The target is large ribosomal subunit protein uL24 from Acinetobacter baumannii: MAKIKKGDQVIVIAGKEKGKQGTVLSVSEDRVKVEGLNLVKKHQKPNRVTGAEGGIVTQEASLHISNVAILNATTQKADRVGYQVIDGVKTRVYKSTGESVAVAK

The starting binder is an antibody Fv: VH: QVQLVQSGAEVKKPGASVKVSCKASGYTFLSSALHWVRQAPGQGLEWMGYISPLLGKTKYAQNFQDRVTMTRDTSISTAYMELSRLRSDDTAVYYCARMRFLPGRPPDNYWGQGTTVTVSS VL: DIVMSQSPSSLSASVGDRVTITCKSSQSLQTSGGNYNLLAWYQQKPGKSPKLLIYWASTRASGVPDRFSGSGSGTDFTLTISSLQPEDFATYYCQQFKDPHTFGQGTKLEIK

The site spans strands and loops. Heavy CDR-H1 and CDR-H2 sit mainly against target Q84, I86 and the T97 to S100 loop, while CDR-H3 reaches target Q9, A73 and A102. The light chain meets target Q76 and the G19 to Q21 strand. Numbering is sequential along each chain and follows no antibody scheme.

All structures and outcomes here are computed, so each verdict reflects a predicted interface and no measured affinity. Each candidate is made from, and compared with, the best design so far, called the template.

## Heavy S32->K

Heavy S32->K, in CDR-H1, leaves predicted affinity about the same. The serine only grazes target E99, and the lysine only grazes E99 and S100. Despite the opposite charges, no salt bridge forms, and the mutation is not kept.

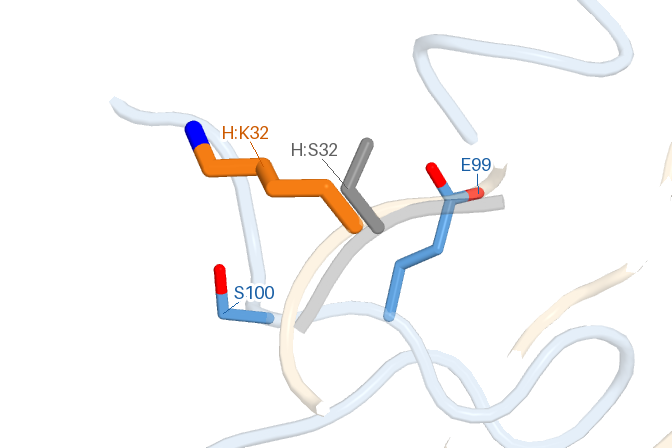
Heavy S32->K is shown with the old side chain in gray, the new one in orange, and target E99 and S100 in blue. In every panel, a dashed line is a polar contact in that particular model; the description keeps to bonds found in a majority of the models.

## Heavy T28->H

With heavy T28->H, the candidate is level with the template by the score. This CDR-H1 threonine has no steady contact, whereas histidine lies against target I86 and D87 and hydrogen bonds to D87. Polar contacts also appear in the other heavy loops, so the contacts do not explain the tie. Threonine stays.

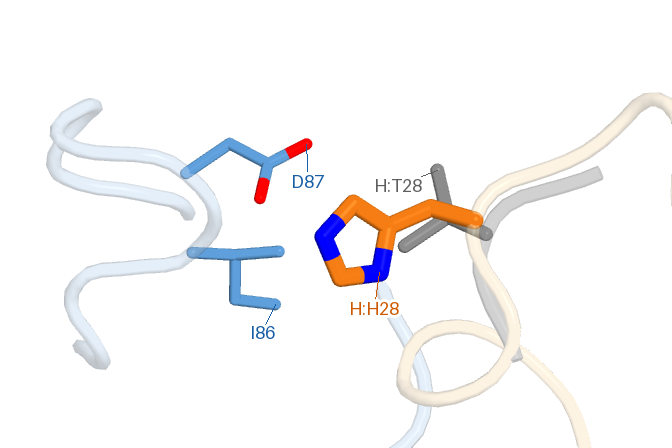
Heavy T28->H is shown beside target I86 and D87.

## Heavy R105->F

Predicted affinity holds steady with heavy R105->F in CDR-H3. Arginine brushes target A102 and V103, while phenylalanine rests on target Q9 and A104. Heavy P103 loses target Q9 and heavy L55 loses target G98, so the ring may simply trade one set of contacts for another. The template is unchanged.

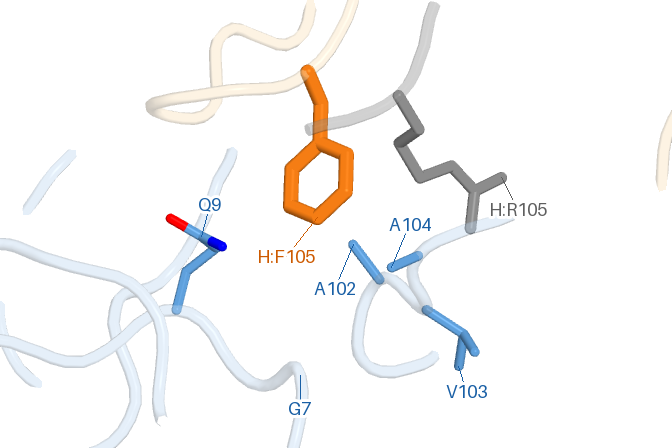
Heavy R105->F is shown with target G7, Q9 and A102 to A104.

## Heavy S52->A

Heavy S52->A, in CDR-H2, is slightly superior by the score and enters the template. Serine sits against target T97 and hydrogen bonds to its backbone; alanine keeps only the packing. The hydroxyl's bond may not repay the cost of removing it from water.

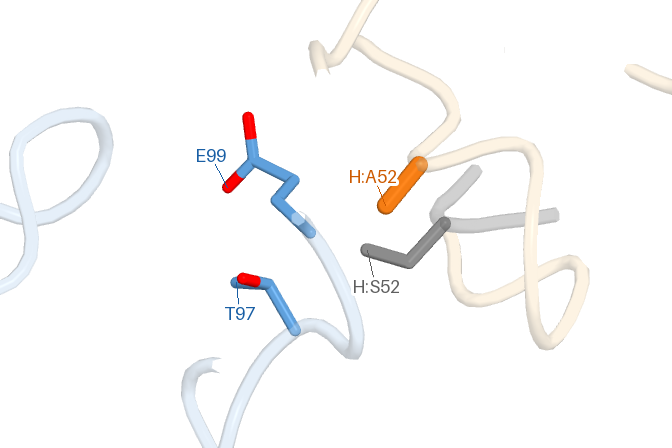
Heavy S52->A is shown next to target T97 and E99.

## Heavy R100->K and light N35->Q

Pairing heavy R100->K with light N35->Q slightly increases predicted affinity, and both are carried forward. In CDR-H3, lysine keeps arginine's contact with target A73 but drops its bond to the target S100 backbone. In CDR-L1, glutamine preserves asparagine's contact with target K20 and its bond to the Q21 backbone, and the longer side chain also leans on Q21. Nearby, light S32 gains a bond to the target G19 backbone. Neither mutation is tested alone, so neither can take the credit.

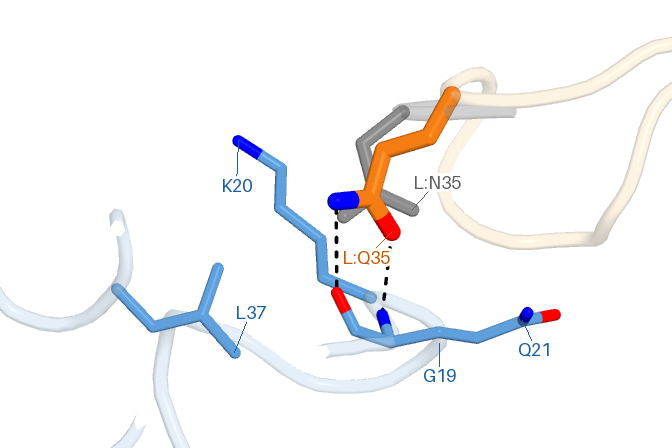
Light N35->Q is shown with target G19, K20, Q21 and L37.

## Light Q35->I

Predicted affinity decreases with light Q35->I, and glutamine stays. Isoleucine has no amide to bond to the target Q21 backbone, and it leaves K20 and Q21 for target E35 and G36. The pose shifts, with heavy K100 and L102 both coming off target A73. This suggests that the amide helps hold the Fv in position.

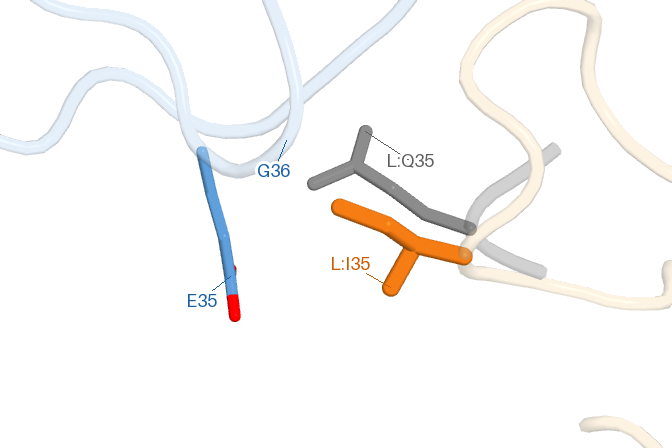
Light Q35->I is shown near target E35 and G36, with the old binder overlaid on the new pose.

## Light Q35->V

The light Q35->V candidate is inferior by the score and is set aside. Where glutamine engages target K20 and Q21, the short, branched valine finds no lasting contact. Together with isoleucine, it points to a need for a polar group that can reach the target backbone.

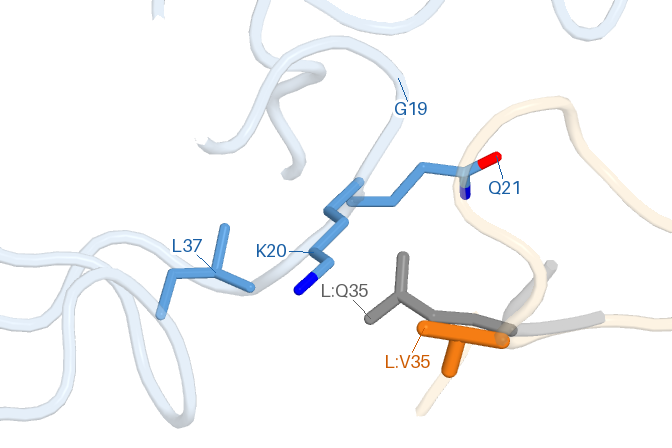
Light Q35->V is shown alongside target G19, K20, Q21 and L37.

## Light Y36->Q

Light Y36->Q, in CDR-L1, decreases predicted affinity and is not kept. The tyrosine lies against target Q21, which the new glutamine hardly reaches. Heavy A33 and Y50 also lose their packing against target E99 and T74, respectively. A flexible amide seems a poor substitute for the broad ring.

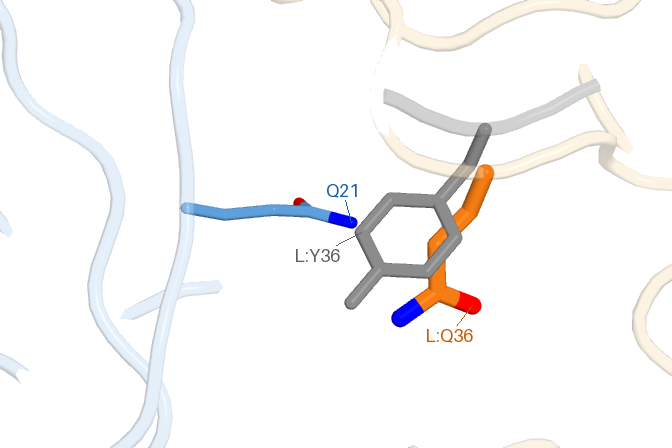
Light Y36->Q is shown with target Q21.

## Light Y36->K

By the score, light Y36->K is inferior, so tyrosine remains. Lysine only skims target Q21, and light S32 loses its bond to the target G19 backbone. Length alone apparently cannot replace the flat surface that tyrosine offers Q21.

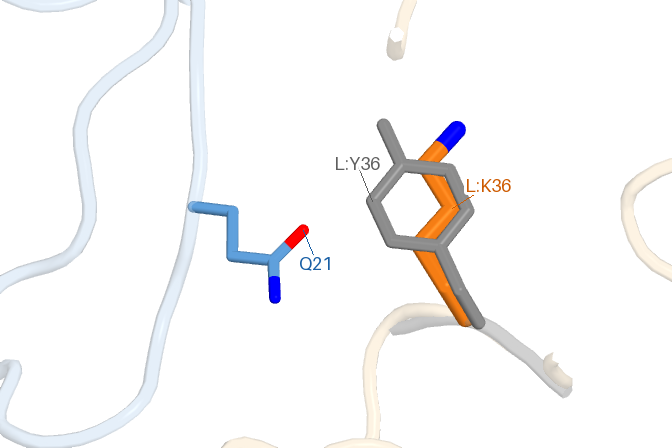
Light Y36->K is shown beside target Q21.

## Heavy K100->N

Heavy K100->N makes little difference to predicted affinity. Lysine's packing against target A73 gives way to hydrogen bonds from asparagine to target T74 and E99, and other CDR-H3 residues gain contacts near the target's C terminus. The two arrangements appear to be of similar worth, and lysine is retained.

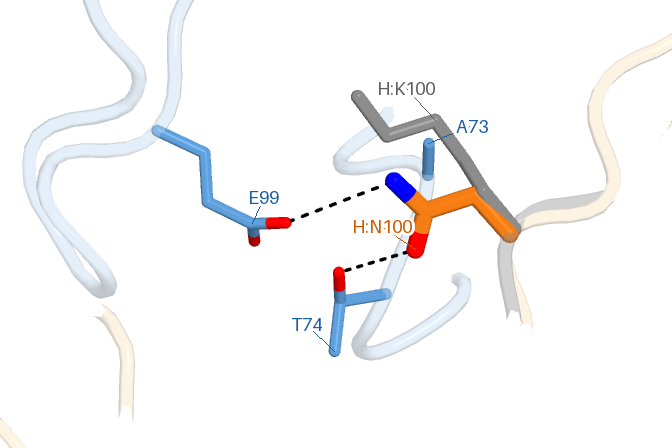
Heavy K100->N is shown with target A73, T74 and E99.

## Heavy L54->N

Predicted affinity increases with heavy L54->N, which joins the template. This CDR-H2 leucine rests against target Q84, I86 and G98. Asparagine stays against G98 and hydrogen bonds to both its backbone and Q84. The likely reason for the gain is that an amide of about leucine's size satisfies polar groups that leucine can only cover. Neighboring heavy L55 also settles onto target T97.

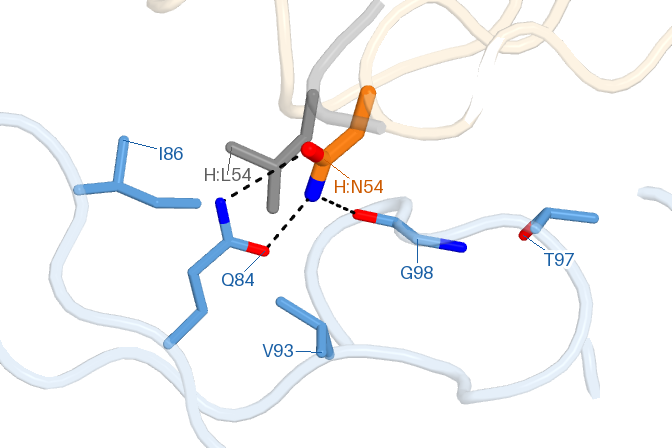
Heavy L54->N is shown among target Q84, I86, V93, T97 and G98.

## Heavy A33->L

Heavy A33->L, in CDR-H1, is inferior by the score, and alanine stays. Both residues bond to target E99 through their own backbone, and leucine adds packing against target T74, T97 and E99. However, heavy Y50 and A52 lose their contacts with T74 and T97, and heavy S31 loses its backbone bond to target S100. The extra bulk probably displaces its neighbors.

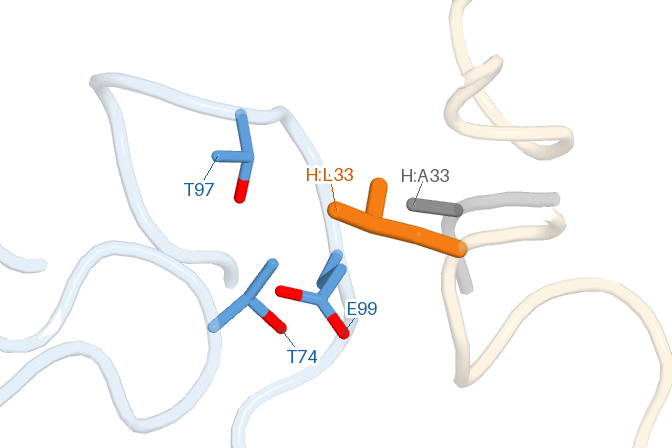
Heavy A33->L is shown with target T74, T97 and E99.

## Heavy K100->E

The charge reversal heavy K100->E roughly ties with the template by the score and is not adopted. In place of lysine's contact with target A73, glutamate touches and hydrogen bonds to target T74, close to the like charge of target E99. Bonding and repulsion may offset each other, and a positive charge seems dispensable here.

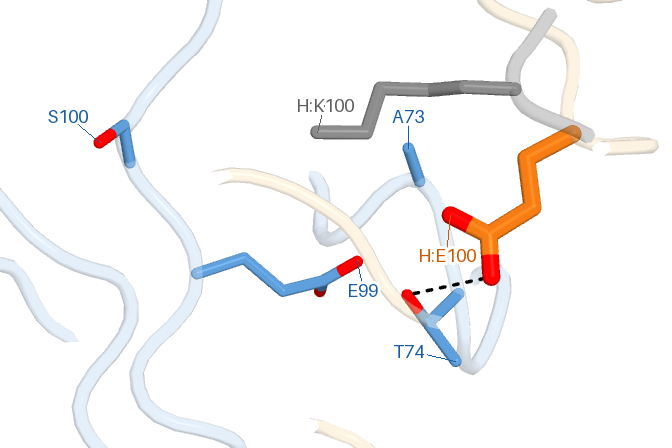
Heavy K100->E is shown near target A73, T74, E99 and S100.

## Heavy S31->H

With heavy S31->H in CDR-H1, predicted affinity is essentially unchanged, and serine remains. Histidine keeps the backbone-to-backbone bond with target S100 and adds packing against target I86 and S100. The position probably contributes mostly through its main chain, which both residues supply.

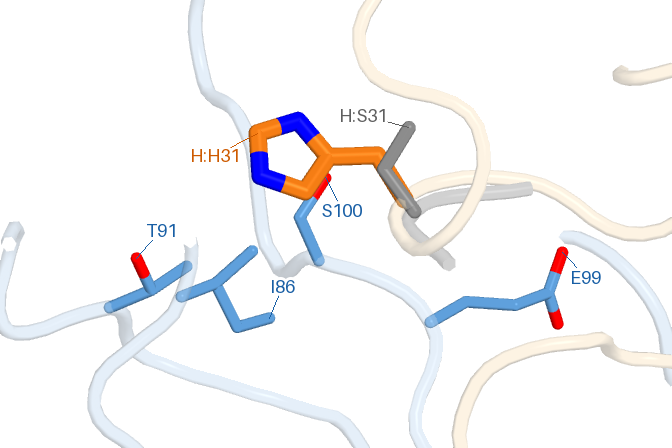
Heavy S31->H is shown with target I86, T91, E99 and S100.

## Heavy L30->K

The heavy L30->K candidate is slightly superior by the score and becomes the template. By this stage, the CDR-H1 leucine makes only glancing contact with target Q84, G98 and E99. Lysine lies against target I86, presumably using the hydrocarbon part of its long side chain. Heavy F101 also regains a backbone bond to target Q76, and heavy L102 meets target Q9, so the benefit may not all be local.

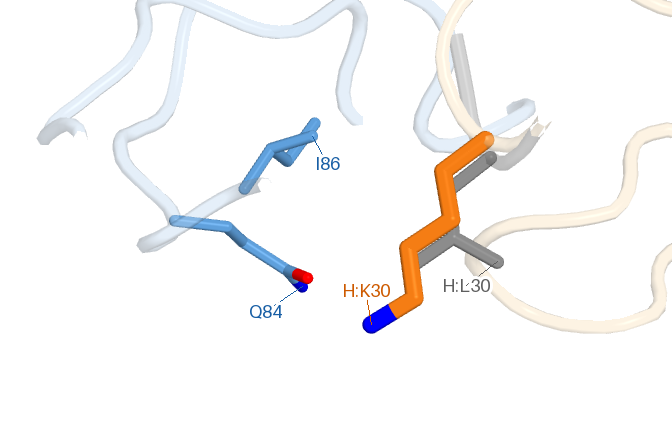
Heavy L30->K is shown beside target Q84 and I86.

## Heavy N54->L

The reversion heavy N54->L decreases predicted affinity, so asparagine is retained. Leucine touches target Q84 and I86 but gives up the hydrogen bonds to Q84 and the G98 backbone. A new salt bridge from heavy K30 to target D87 does not rescue the candidate. The swap favors the amide in both directions, which supports a role for its bonds.

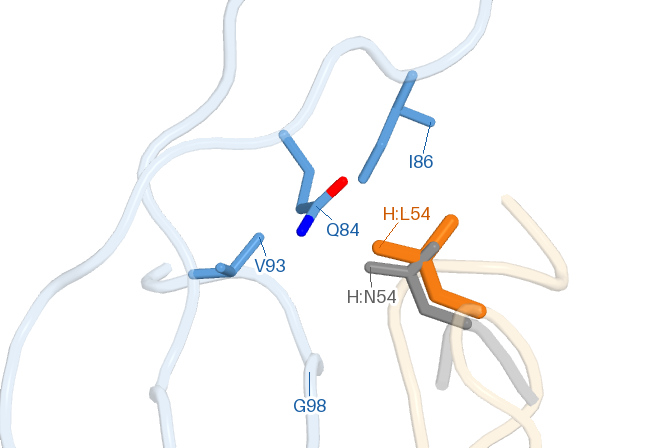
Heavy N54->L is shown with target Q84, I86, V93 and G98.

## Heavy P103->Y

Heavy P103->Y, in CDR-H3, is comparable to the template by the score, and proline stays. Proline touches only target Q9. Tyrosine spreads over target Q9, Q21 and L71, bonding to Q9 through its backbone and to Q21 through its side chain. Light Y36 loses its hold on Q21 and heavy L102 leaves Q9, so the new ring may be taking over surface already in use.

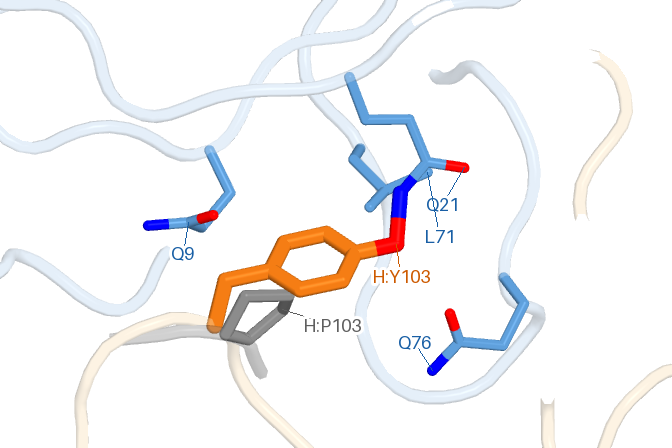
Heavy P103->Y is shown among target Q9, Q21, L71 and Q76.

## Heavy K57->T and light T31->R

Combining heavy K57->T with light T31->R leaves predicted affinity about where it is, and neither is kept. In CDR-H2, lysine's faint contacts become a threonine bond to the target S96 backbone and packing against target T97. In CDR-L1, where threonine grazes target Q21, arginine lies along Q21 and G22 and bonds to target Q9 and the G22 backbone. Contacts lost by heavy K30, F101 and L102 may cancel these gains, but the two mutations' effects cannot be separated.

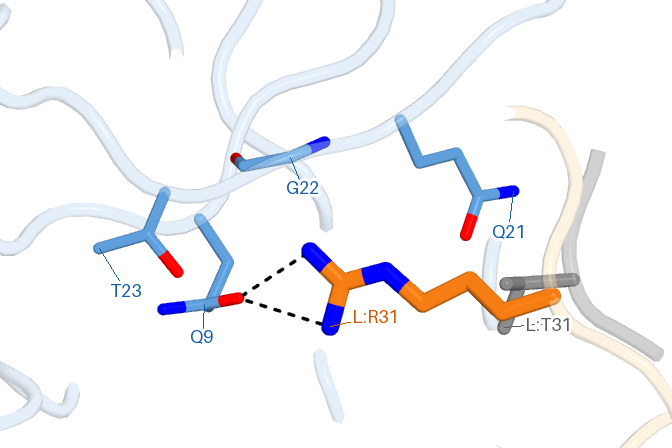
Light T31->R is shown with target Q9 and Q21 to T23, with the old binder overlaid on the new pose.

## Light Y36->T

Predicted affinity decreases slightly with light Y36->T, and the template keeps tyrosine. The small threonine loses target Q21 and finds no other steady partner. Heavy P103 picks up target Q21 and L71, which may soften the loss. All three replacements at light position 36 are consistent with a preference for the ring.

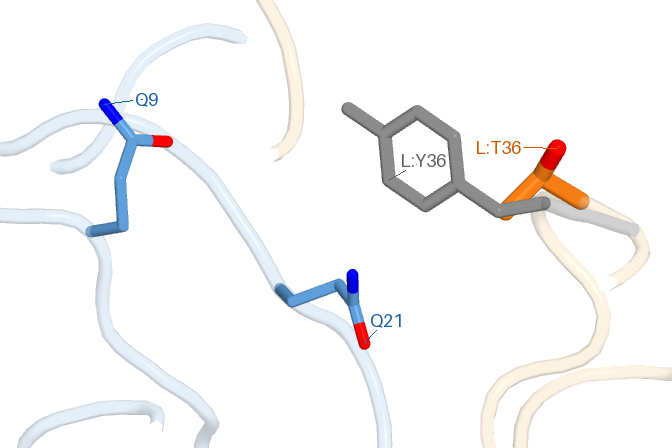
Light Y36->T is shown near target Q9 and Q21.

## The resulting design

The best design overall is: VH: QVQLVQSGAEVKKPGASVKVSCKASGYTFKSSALHWVRQAPGQGLEWMGYIAPNLGKTKYAQNFQDRVTMTRDTSISTAYMELSRLRSDDTAVYYCARMKFLPGRPPDNYWGQGTTVTVSS VL: DIVMSQSPSSLSASVGDRVTITCKSSQSLQTSGGQYNLLAWYQQKPGKSPKLLIYWASTRASGVPDRFSGSGSGTDFTLTISSLQPEDFATYYCQQFKDPHTFGQGTKLEIK

It carries heavy L30->K, S52->A, L54->N and R100->K, together with light N35->Q. It is far superior to the start by the score, although confidence in its predicted interface is moderate.

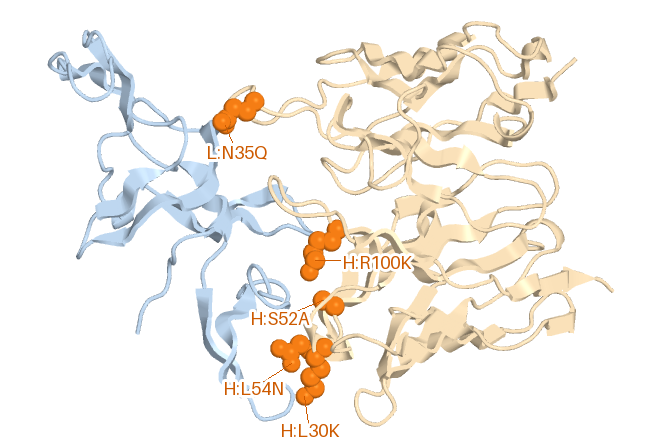
The whole final complex is shown with the target in pale blue, the binder in pale orange, and side chains that differ from the start as orange spheres.

## What the target wants

Around target Q84 and the T97 to S100 loop, the predictions favor a close fit with well-placed hydrogen bonds. The clearest preference is asparagine over leucine at heavy 54. Alanine suits heavy 33 and, more mildly, heavy 52, while the backbones of heavy 31 and 33 bond to target S100 and E99. Lysine at heavy 30, reaching target I86, adds a little.

Along target G19 to Q21, the predictions favor an amide at light 35 that bonds to the backbone, and tyrosine at light 36 against Q21. Heavy 100 is more permissive, accepting lysine, asparagine or glutamate about equally. Heavy Y50, L55, F101 and L102 and light G33, L38 and F97 also line the interface, but their preferences are untested.

The modelled results argue against branched hydrophobic residues at light 35, removing the ring at light 36, and leucine's bulk at heavy 33. Extra contacts alone often leave predicted affinity unchanged, so a new contact is best judged alongside whatever it displaces.